The binder covers a helical surface of the lysozyme inhibitor LprI-like N-terminal domain-containing protein from Novosphingobium sp. KN65.2, where polar and charged side chains surround a few hydrophobic ones. All structures, and all judgments of whether a change strengthens, weakens or preserves binding, are computed rather than measured.

The target sequence is: MRAKNLGILGKVNPMAEPMTNYEMKVAQGEQLAVAETQLQSVLTDLESELSSLEIEALRQVQSQWRAYRDGLRNFAMRRYDGGTNASLAGIAAALQETRRRTNELLQEISDRTIERRP

The starting binder, a nanobody of 125 residues, is: QVQLQESGGGLVQPGGSLRLSCAASGFDSSIKTMGWFRQAPGKEREFVAASWRRSRVSNYADSVKGRFTISTDNAKNTVYLQMNSLNSGDTAVYYCAASSSTNLYATGPSDMDYWGQGTQVTVSS

Modelled complex:
Amino acid sequence: MRAKNLGILGKVNPMAEPMTNYEMKVAQGEQLAVAETQLQSVLTDLESELSSLEIEALRQVQSQWRAYRDGLRNFAMRRYDGGTNASLAGIAAALQETRRRTNELLQEISDRTIERRP
Amino acid sequence: QVQLQESGGGLVQPGGSLRLSCAASGFDSSIKTMGWFRQAPGKEREFVAASWRRSRVSNYADSVKGRFTISTDNAKNTVYLQMNSLNSGDTAVYYCAASSSTNLYATGPSDMDYWGQGTQVTVSS
């Protein structure tokens, strides 16, 4: 298997060996940490546009969402008998869902702009 | 008609700094992101950084993280790229780009709706 492109830069390096599962786990874990920081930044920006009642509701949604994301991670890990493959599958599922949620919240911010008064 | 104009490119020594600017005119209210791509000779255009209009969230290519900072002046519809600790691998034509997408992770050239003409950055000893 040729090395997979690892995200935004997307380039295969023909002079390097393919990444190991451990190296991919470390790279995806770093991507997950970045994605979590991005999610928090978008949440902070959205909350600046919300009433205190809306903020309380959003935080309850986020609590439920995190439980859902952790469930997705655990479900993905069960495809494997543990080890690096299970961990890699779990991180990938959490990363994908974290990014999806971030985009959803960015869309919410965008929708509120469109609906503001002239 | 959205138009993007880059400025601030030039020749710089390794370790030096440059600040690029991209002024937008005819800015469509549907435009949600502005950002920067670059293209070195013989290479494909690659994502550098993006910023969202109503969020402080930013996204950076791994190769520039910690060295480059994207920022905006919404009153002037202008986006900036502060480039520090430049090295020869940063030599490229830098393009401003804009998109109507809110997808933080849509960072391919085909995801962009508008492009500037580019400004050359050359890092040489």
């Amino acid at each position: 298997m040729r090395a997979k492109n690892l995200g935004i830069l997307g380039k295969v390096n023909p002079m390097a060996e393919p990444m190991t599962n451990y190296e991919m786990k470390v790279a995806q874990g770093e991507q997950l940490a970045v994605a979590e920081t991005q999610l928090q930044s978008v949440l902070t920006d959205l909350e600046s546009e919300l009433s205190s009642l809306e903020i309380e509701a959003l935080r309850q949604v986020q609590s439920q969402w995190r439980a859902y994301r952790d469930g997705l991670r655990n479900f993905a890990m069960r495809r494997y008998d543990g080890g690096t493959n299970a961990s890699l599958a779990g991180i990938a599922a959490a990363l994908q869902e974290t990014r999806r949620r971030t985009n959803e919240l960015l869309q919410e911010i965008s929708d509120r702009t469109i609906e503001r008064r002239p | 008609q959205v138009q993007l104009q880059e400025s601030g490119g030039g020749l710089v020594q390794p370790g030096g700094s440059l600040r690029l600017s991209c002024a937008a005119s005819g800015f469509d209210s549907s435009i949600k992101t502005m950002g920067w791509f670059r293209q070195a000779p013989g290479k494909e255009r690659e994502f550098v950084a993006a910023s969202w209009r109503r969020s402080r969230v930013s996204n950076y290519a791994d190769s520039v993280k910690g060295r480059f900072t994207i920022s905006t002046d919404n009153a002037k519809n202008t986006v900036y790229l502060q480039m520090n600790s430049l090295n020869s691998g940063d030599t490229a034509v830098y393009y401003c780009a804009a998109s109507s997408s809110t997808n933080l992770y849509a960072t391919g050239p085909s995801d962009m709706d508008y492009w500037g003409q580019g400004t050359q950055v050359t890092v040489s000893s």

Numbering runs sequentially along each chain and follows no antibody scheme. Initially, the binder's CDR2 lies against target Q38, V42, D45, E49, L106, I109 and T113. Its CDR3 meets target Q38, R99, N103 and Q107, while K32 in CDR1 hydrogen-bonds to target S110.

In trial 1, the W52H/R56T/T102S substitutions enhance predicted affinity for the target. In CDR2, H52 keeps the tryptophan's packing on target L106 and adds a hydrogen bond to target S110. T56 retains the backbone hydrogen bond to target D45 and replaces the arginine's salt bridge with a hydrogen bond and close packing. In CDR3, S102 trades a hydrogen bond to target Q107 for one to S110 and packs against L106. Compact polar residues may suit this surface, although no change can be credited individually. All three are carried forward.

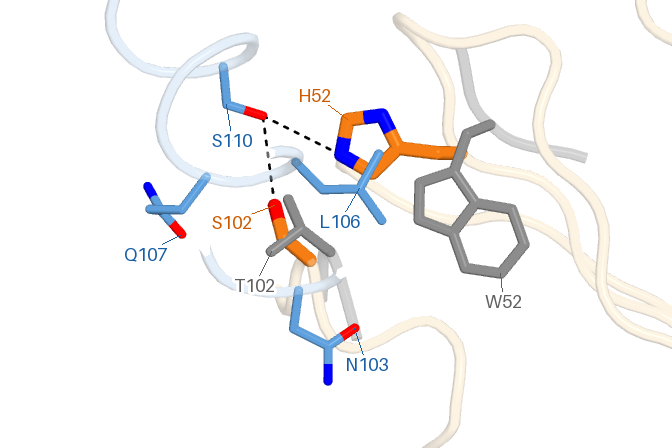
T102S and W52H near target N103, L106, Q107 and S110, with old side chains gray, new ones orange and target residues blue. The close-ups each come from a single predicted structure, whose polar contacts are dashed; the discussion ignores those that don't recur across predictions.

According to the prediction for trial 2, S55->N makes the binder much worse at holding the target. The CDR2 serine hydrogen-bonds to target D45, whereas the asparagine variant cannot be placed reliably. Asparagine can also donate hydrogen bonds, so its greater size or different geometry is the likelier problem.

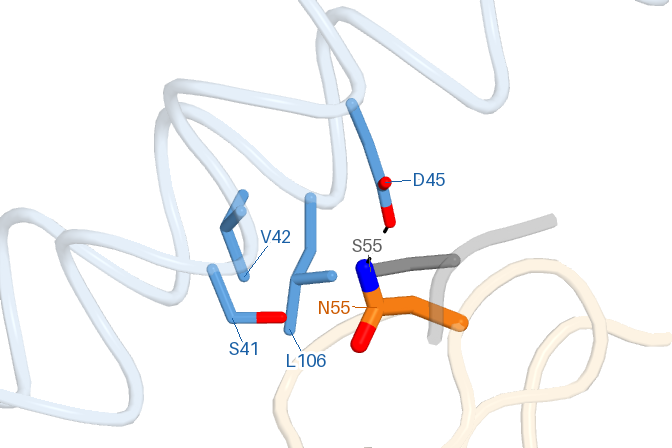
S55->N beside target S41, V42, D45 and L106.

If S58->T is applied in trial 3, binding is expected to go up. Either CDR2 residue hydrogen-bonds to target Q38 through its backbone, and binder R54 regains a hydrogen bond to the backbone of target I109. Threonine's branched side chain favors extended conformations and may steady this segment. The change is kept.

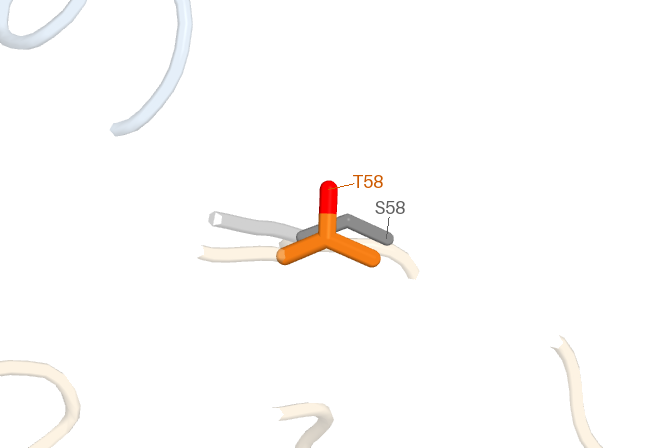
S58->T, with no target residue near enough to be drawn.

With R54K/N59A/S102F in place in trial 4, the binder is predicted to fall far short of the best design so far. Beforehand, R54 forms a salt bridge with target E49 and contacts I109 and T113, N59 grazes target Q38, and S102 sits against target L106 and S110. The variant has no dependable bound model. Phenylalanine might crowd the serine's site, but the three effects cannot be separated.

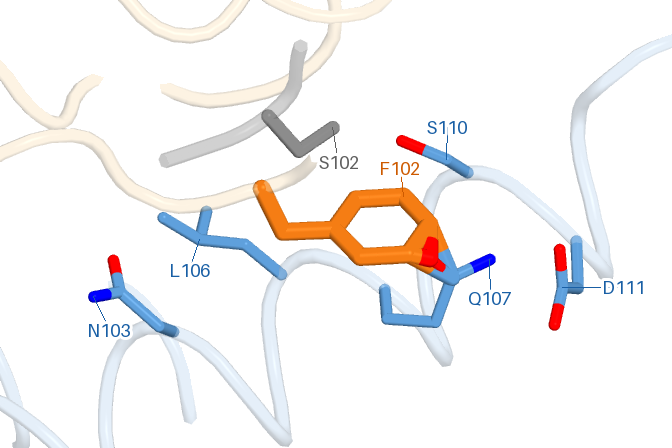
S102->F among target N103, L106, Q107, S110 and D111.

In trial 5, the T56->R reversion sharply reduces predicted affinity. Threonine hydrogen-bonds to and packs against target D45, but the restored arginine finds no stable contact, even its original salt bridge. Binder S55 also loses its bond to D45, and binder V57 leaves target L106. In this background, a short hydroxyl side chain apparently serves the aspartate better than a long, flexible cation.

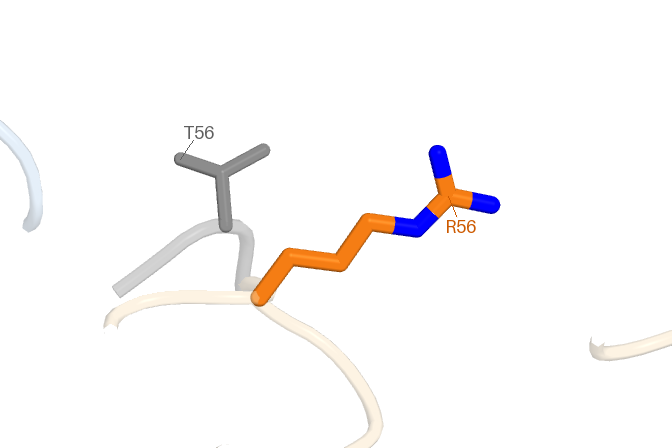
T56->R, with the old binder laid onto the new pose and no target residue near enough to be drawn.

The prediction for trial 6 is that T58->Y makes the binder worse at holding the target. The backbone hydrogen bond to target Q38 survives and the ring gains no partner, so the contacts do not explain the decline. T58 stays.

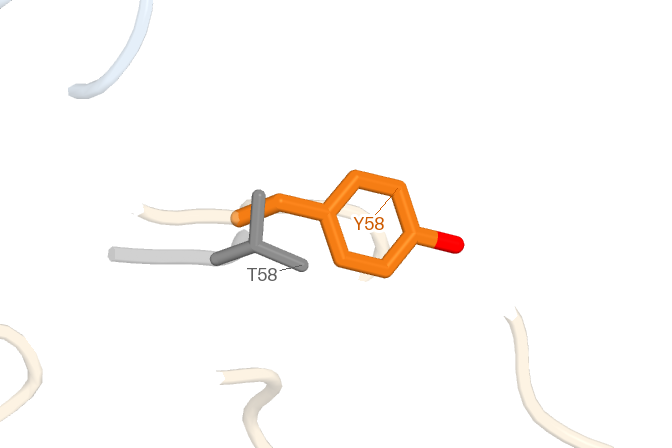
T58->Y, with no target residue within drawing range.

If Y105->R is applied in trial 7, predicted binding drops steeply. This CDR3 tyrosine hydrogen-bonds to target Q38 and packs against Q38, R99, T102 and N103, while the arginine variant yields no trustworthy complex. Losing the ring probably matters, and a positive charge beside target R99 may add repulsion.

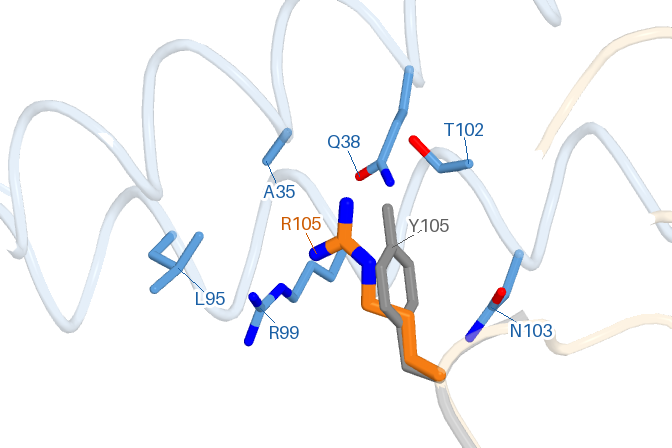
Y105->R, laid onto the earlier design's pose, near target A35, Q38, L95, R99, T102 and N103.

With Y105->H in trial 8, the binder is predicted to underperform the best design so far by a wide margin. Histidine hydrogen-bonds to target Q38 and N103 and still packs on R99, but the packing against Q38, T102 and N103 disappears. New contacts from binder D62 to target Q31 and from binder L104 to target L106 do not compensate. Hydrogen bonding seems insufficient without the larger ring's coverage.

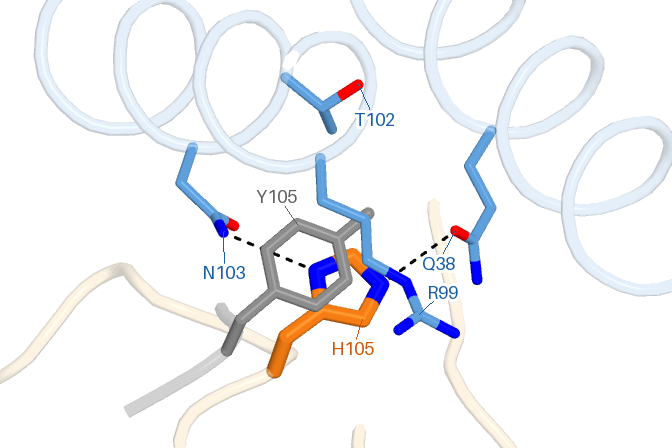
Y105->H beside target Q38, R99, T102 and N103.

In trial 9, the V57->Y substitution greatly reduces computed affinity. The CDR2 valine nestles among target Q38, S41, V42 and L106, and with tyrosine no convincing bound arrangement emerges. This partly hydrophobic space between helices probably fits a small aliphatic group but cannot accept a phenol ring.

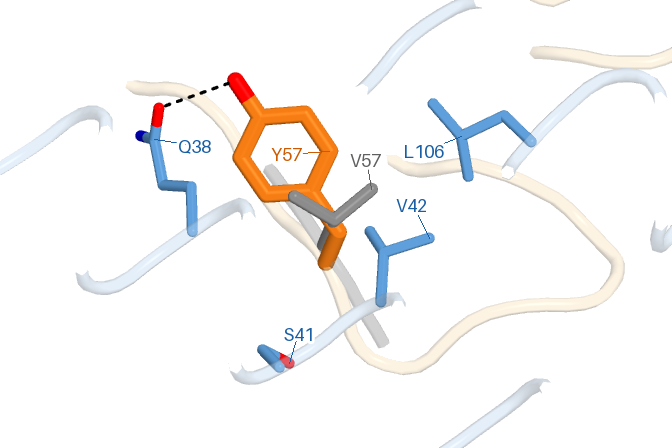
V57->Y among target Q38, S41, V42 and L106.

According to the prediction for trial 10, Y105->T leaves the binder far less able to hold the target. Threonine only brushes target N103, giving up the tyrosine's bond to Q38 and its broad packing, although binder L104 gains contact with target L106. A hydroxyl on so short a side chain presumably lacks the necessary reach.

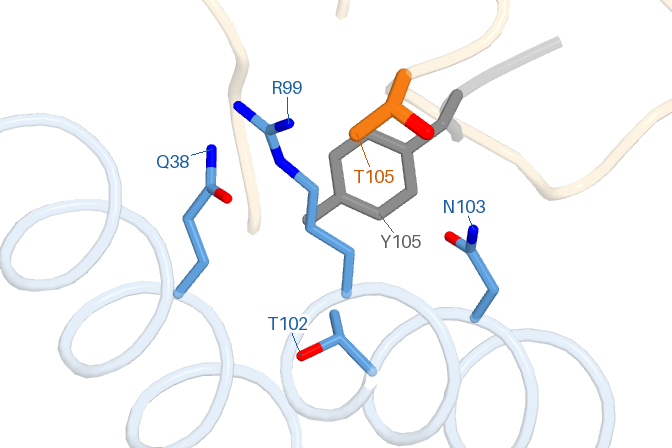
Y105->T facing target Q38, R99, T102 and N103.

If R54E/S55R/Y105R is applied in trial 11, binding is expected to fall heavily. The changes replace the binder's partners for target E49, D45 and the patch around R99, and no reliable complex results. Glutamate could repel E49 and arginine could crowd position 55, but Y105->R causes a large predicted loss alone, so neither idea is established.

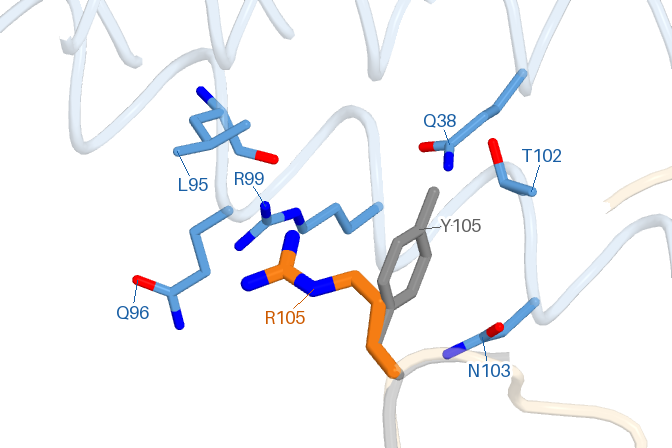
Y105->R, laid onto the earlier design's pose, near target Q38, L95, Q96, R99, T102 and N103.

With H52->I in trial 12, the binder roughly matches the best design so far in predicted binding. At this stage histidine simply packs on target L106, and isoleucine does likewise. Binder L104 gains packing on target Q38, while binder S102 loses its bond to target S110. Covering the leucine appears to matter more than the imidazole's polarity. H52 is retained.

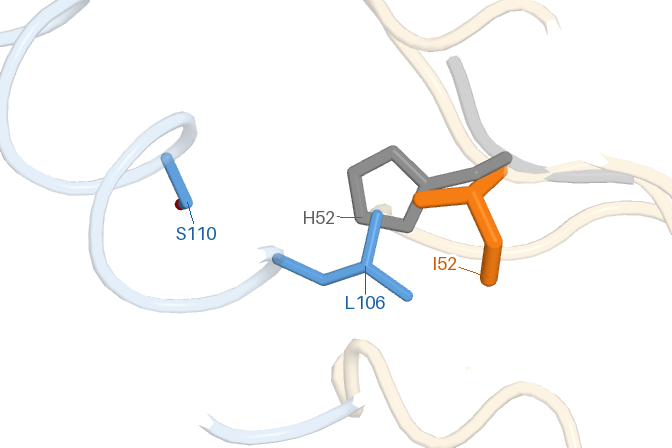
H52->I beside target L106 and S110.

In trial 13, the binder's N103->R substitution markedly reduces predicted affinity. This CDR3 asparagine hydrogen-bonds to and packs on the target's own N103, and arginine preserves only the packing. Binder Y105 loses its hold on target Q38, binder V57 leaves target L106, and binder K65 approaches the like-charged target R99. Despite new packing by binder S102 and L104, the long side chain seems to shift the interface unfavorably.

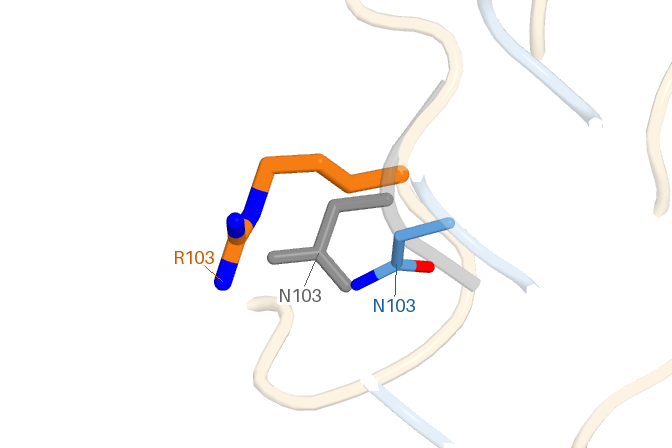
Binder N103->R opposite target N103.

The prediction for trial 14 is that R54->S makes the binder no better or worse at holding the target. Arginine's salt bridge to target E49 and its hydrogen bonds to I109 and T113 give way to glancing contacts with I109, S110 and T113. The contacts do not explain this tolerance, though exposed polar interactions often gain little over hydration. R54 is kept.

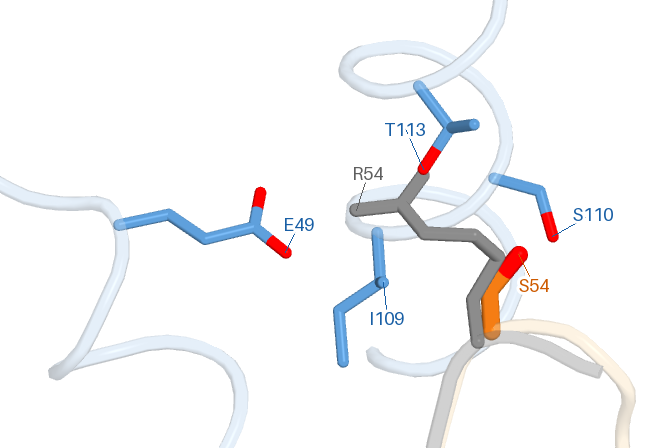
R54->S near target E49, I109, S110 and T113.

If L104->F is applied in trial 15, predicted binding goes up. The CDR3 backbone keeps its hydrogen bond to target N103, and the ring adds packing on target L106. The broader nonpolar face plausibly buries that leucine well enough to outweigh the loss of binder S102's contacts with L106 and S110, and of binder K32's packing on S110. F104 is carried forward.

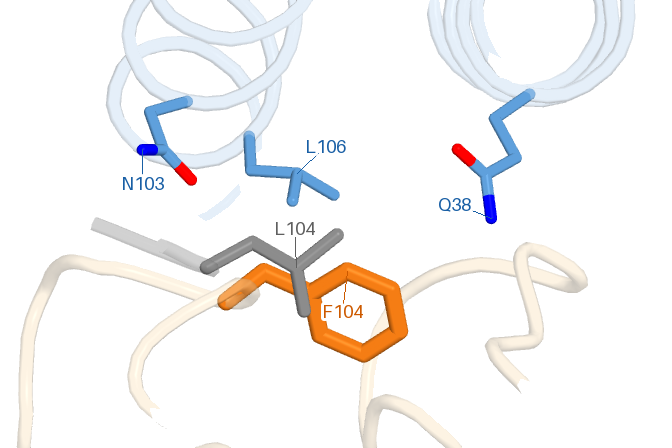
L104->F beside target Q38, N103 and L106.

With F104->D in trial 16, the binder is predicted to trail the best design so far considerably. Phenylalanine's contacts with target N103 and L106 give way to a complex too uncertain to interpret. A carboxylate is costly to strip of water and probably a poor neighbor for the leucine.

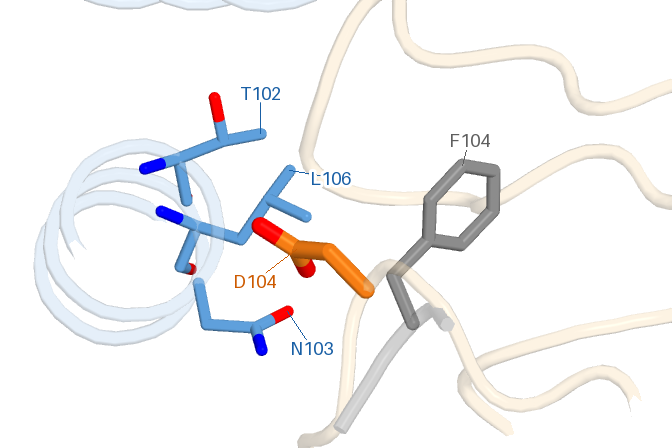
F104->D, laid onto the earlier design's pose, near target T102, N103 and L106.

In trial 17, the S55->Y substitution strongly reduces modelled affinity. Tyrosine packs on target D45 and I109, and binder T56 gains a hydrogen bond to target S41, but the serine's bond to D45 is lost. As with asparagine, a larger residue seems unable to replace a small, well-placed hydroxyl.

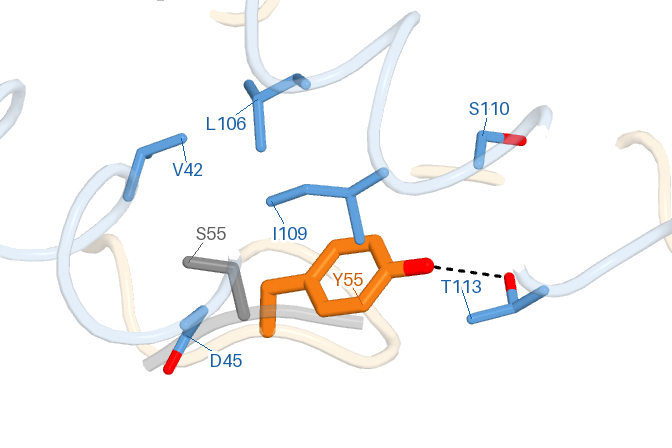
S55->Y among target V42, D45, L106, I109, S110 and T113.

The best design overall comes from trial 15 and carries W52H/R56T/S58T/T102S/L104F. It is predicted to bind far better than the starting nanobody, and its interface is modelled with confidence.

Its sequence is: QVQLQESGGGLVQPGGSLRLSCAASGFDSSIKTMGWFRQAPGKEREFVAASHRRSTVTNYADSVKGRFTISTDNAKNTVYLQMNSLNSGDTAVYYCAASSSSNFYATGPSDMDYWGQGTQVTVSS

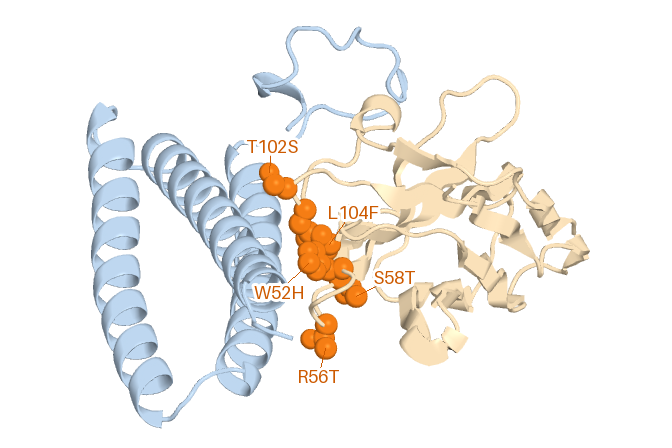
The final complex, with the target pale blue, the binder pale orange and side chains that differ from the start as orange spheres.

For this target, the predictions favor small hydroxyl residues, binder S55 and T56, against target D45, and a compact valine at binder position 57 between target Q38, V42 and L106. They favor threonine at binder position 58, whose backbone bonds to target Q38. In CDR3, they favor asparagine at 103 to pair with the target's N103, phenylalanine at 104 to cover target L106, and tyrosine at 105 to span target Q38, R99 and T102. Binder positions 52 and 54 are more permissive, accepting isoleucine and serine respectively. The changes to avoid, on these predictions, are added bulk at binder positions 55, 57 and 58, arginine at 56, 103 or 105, aspartate at 104, and smaller substitutes for Y105.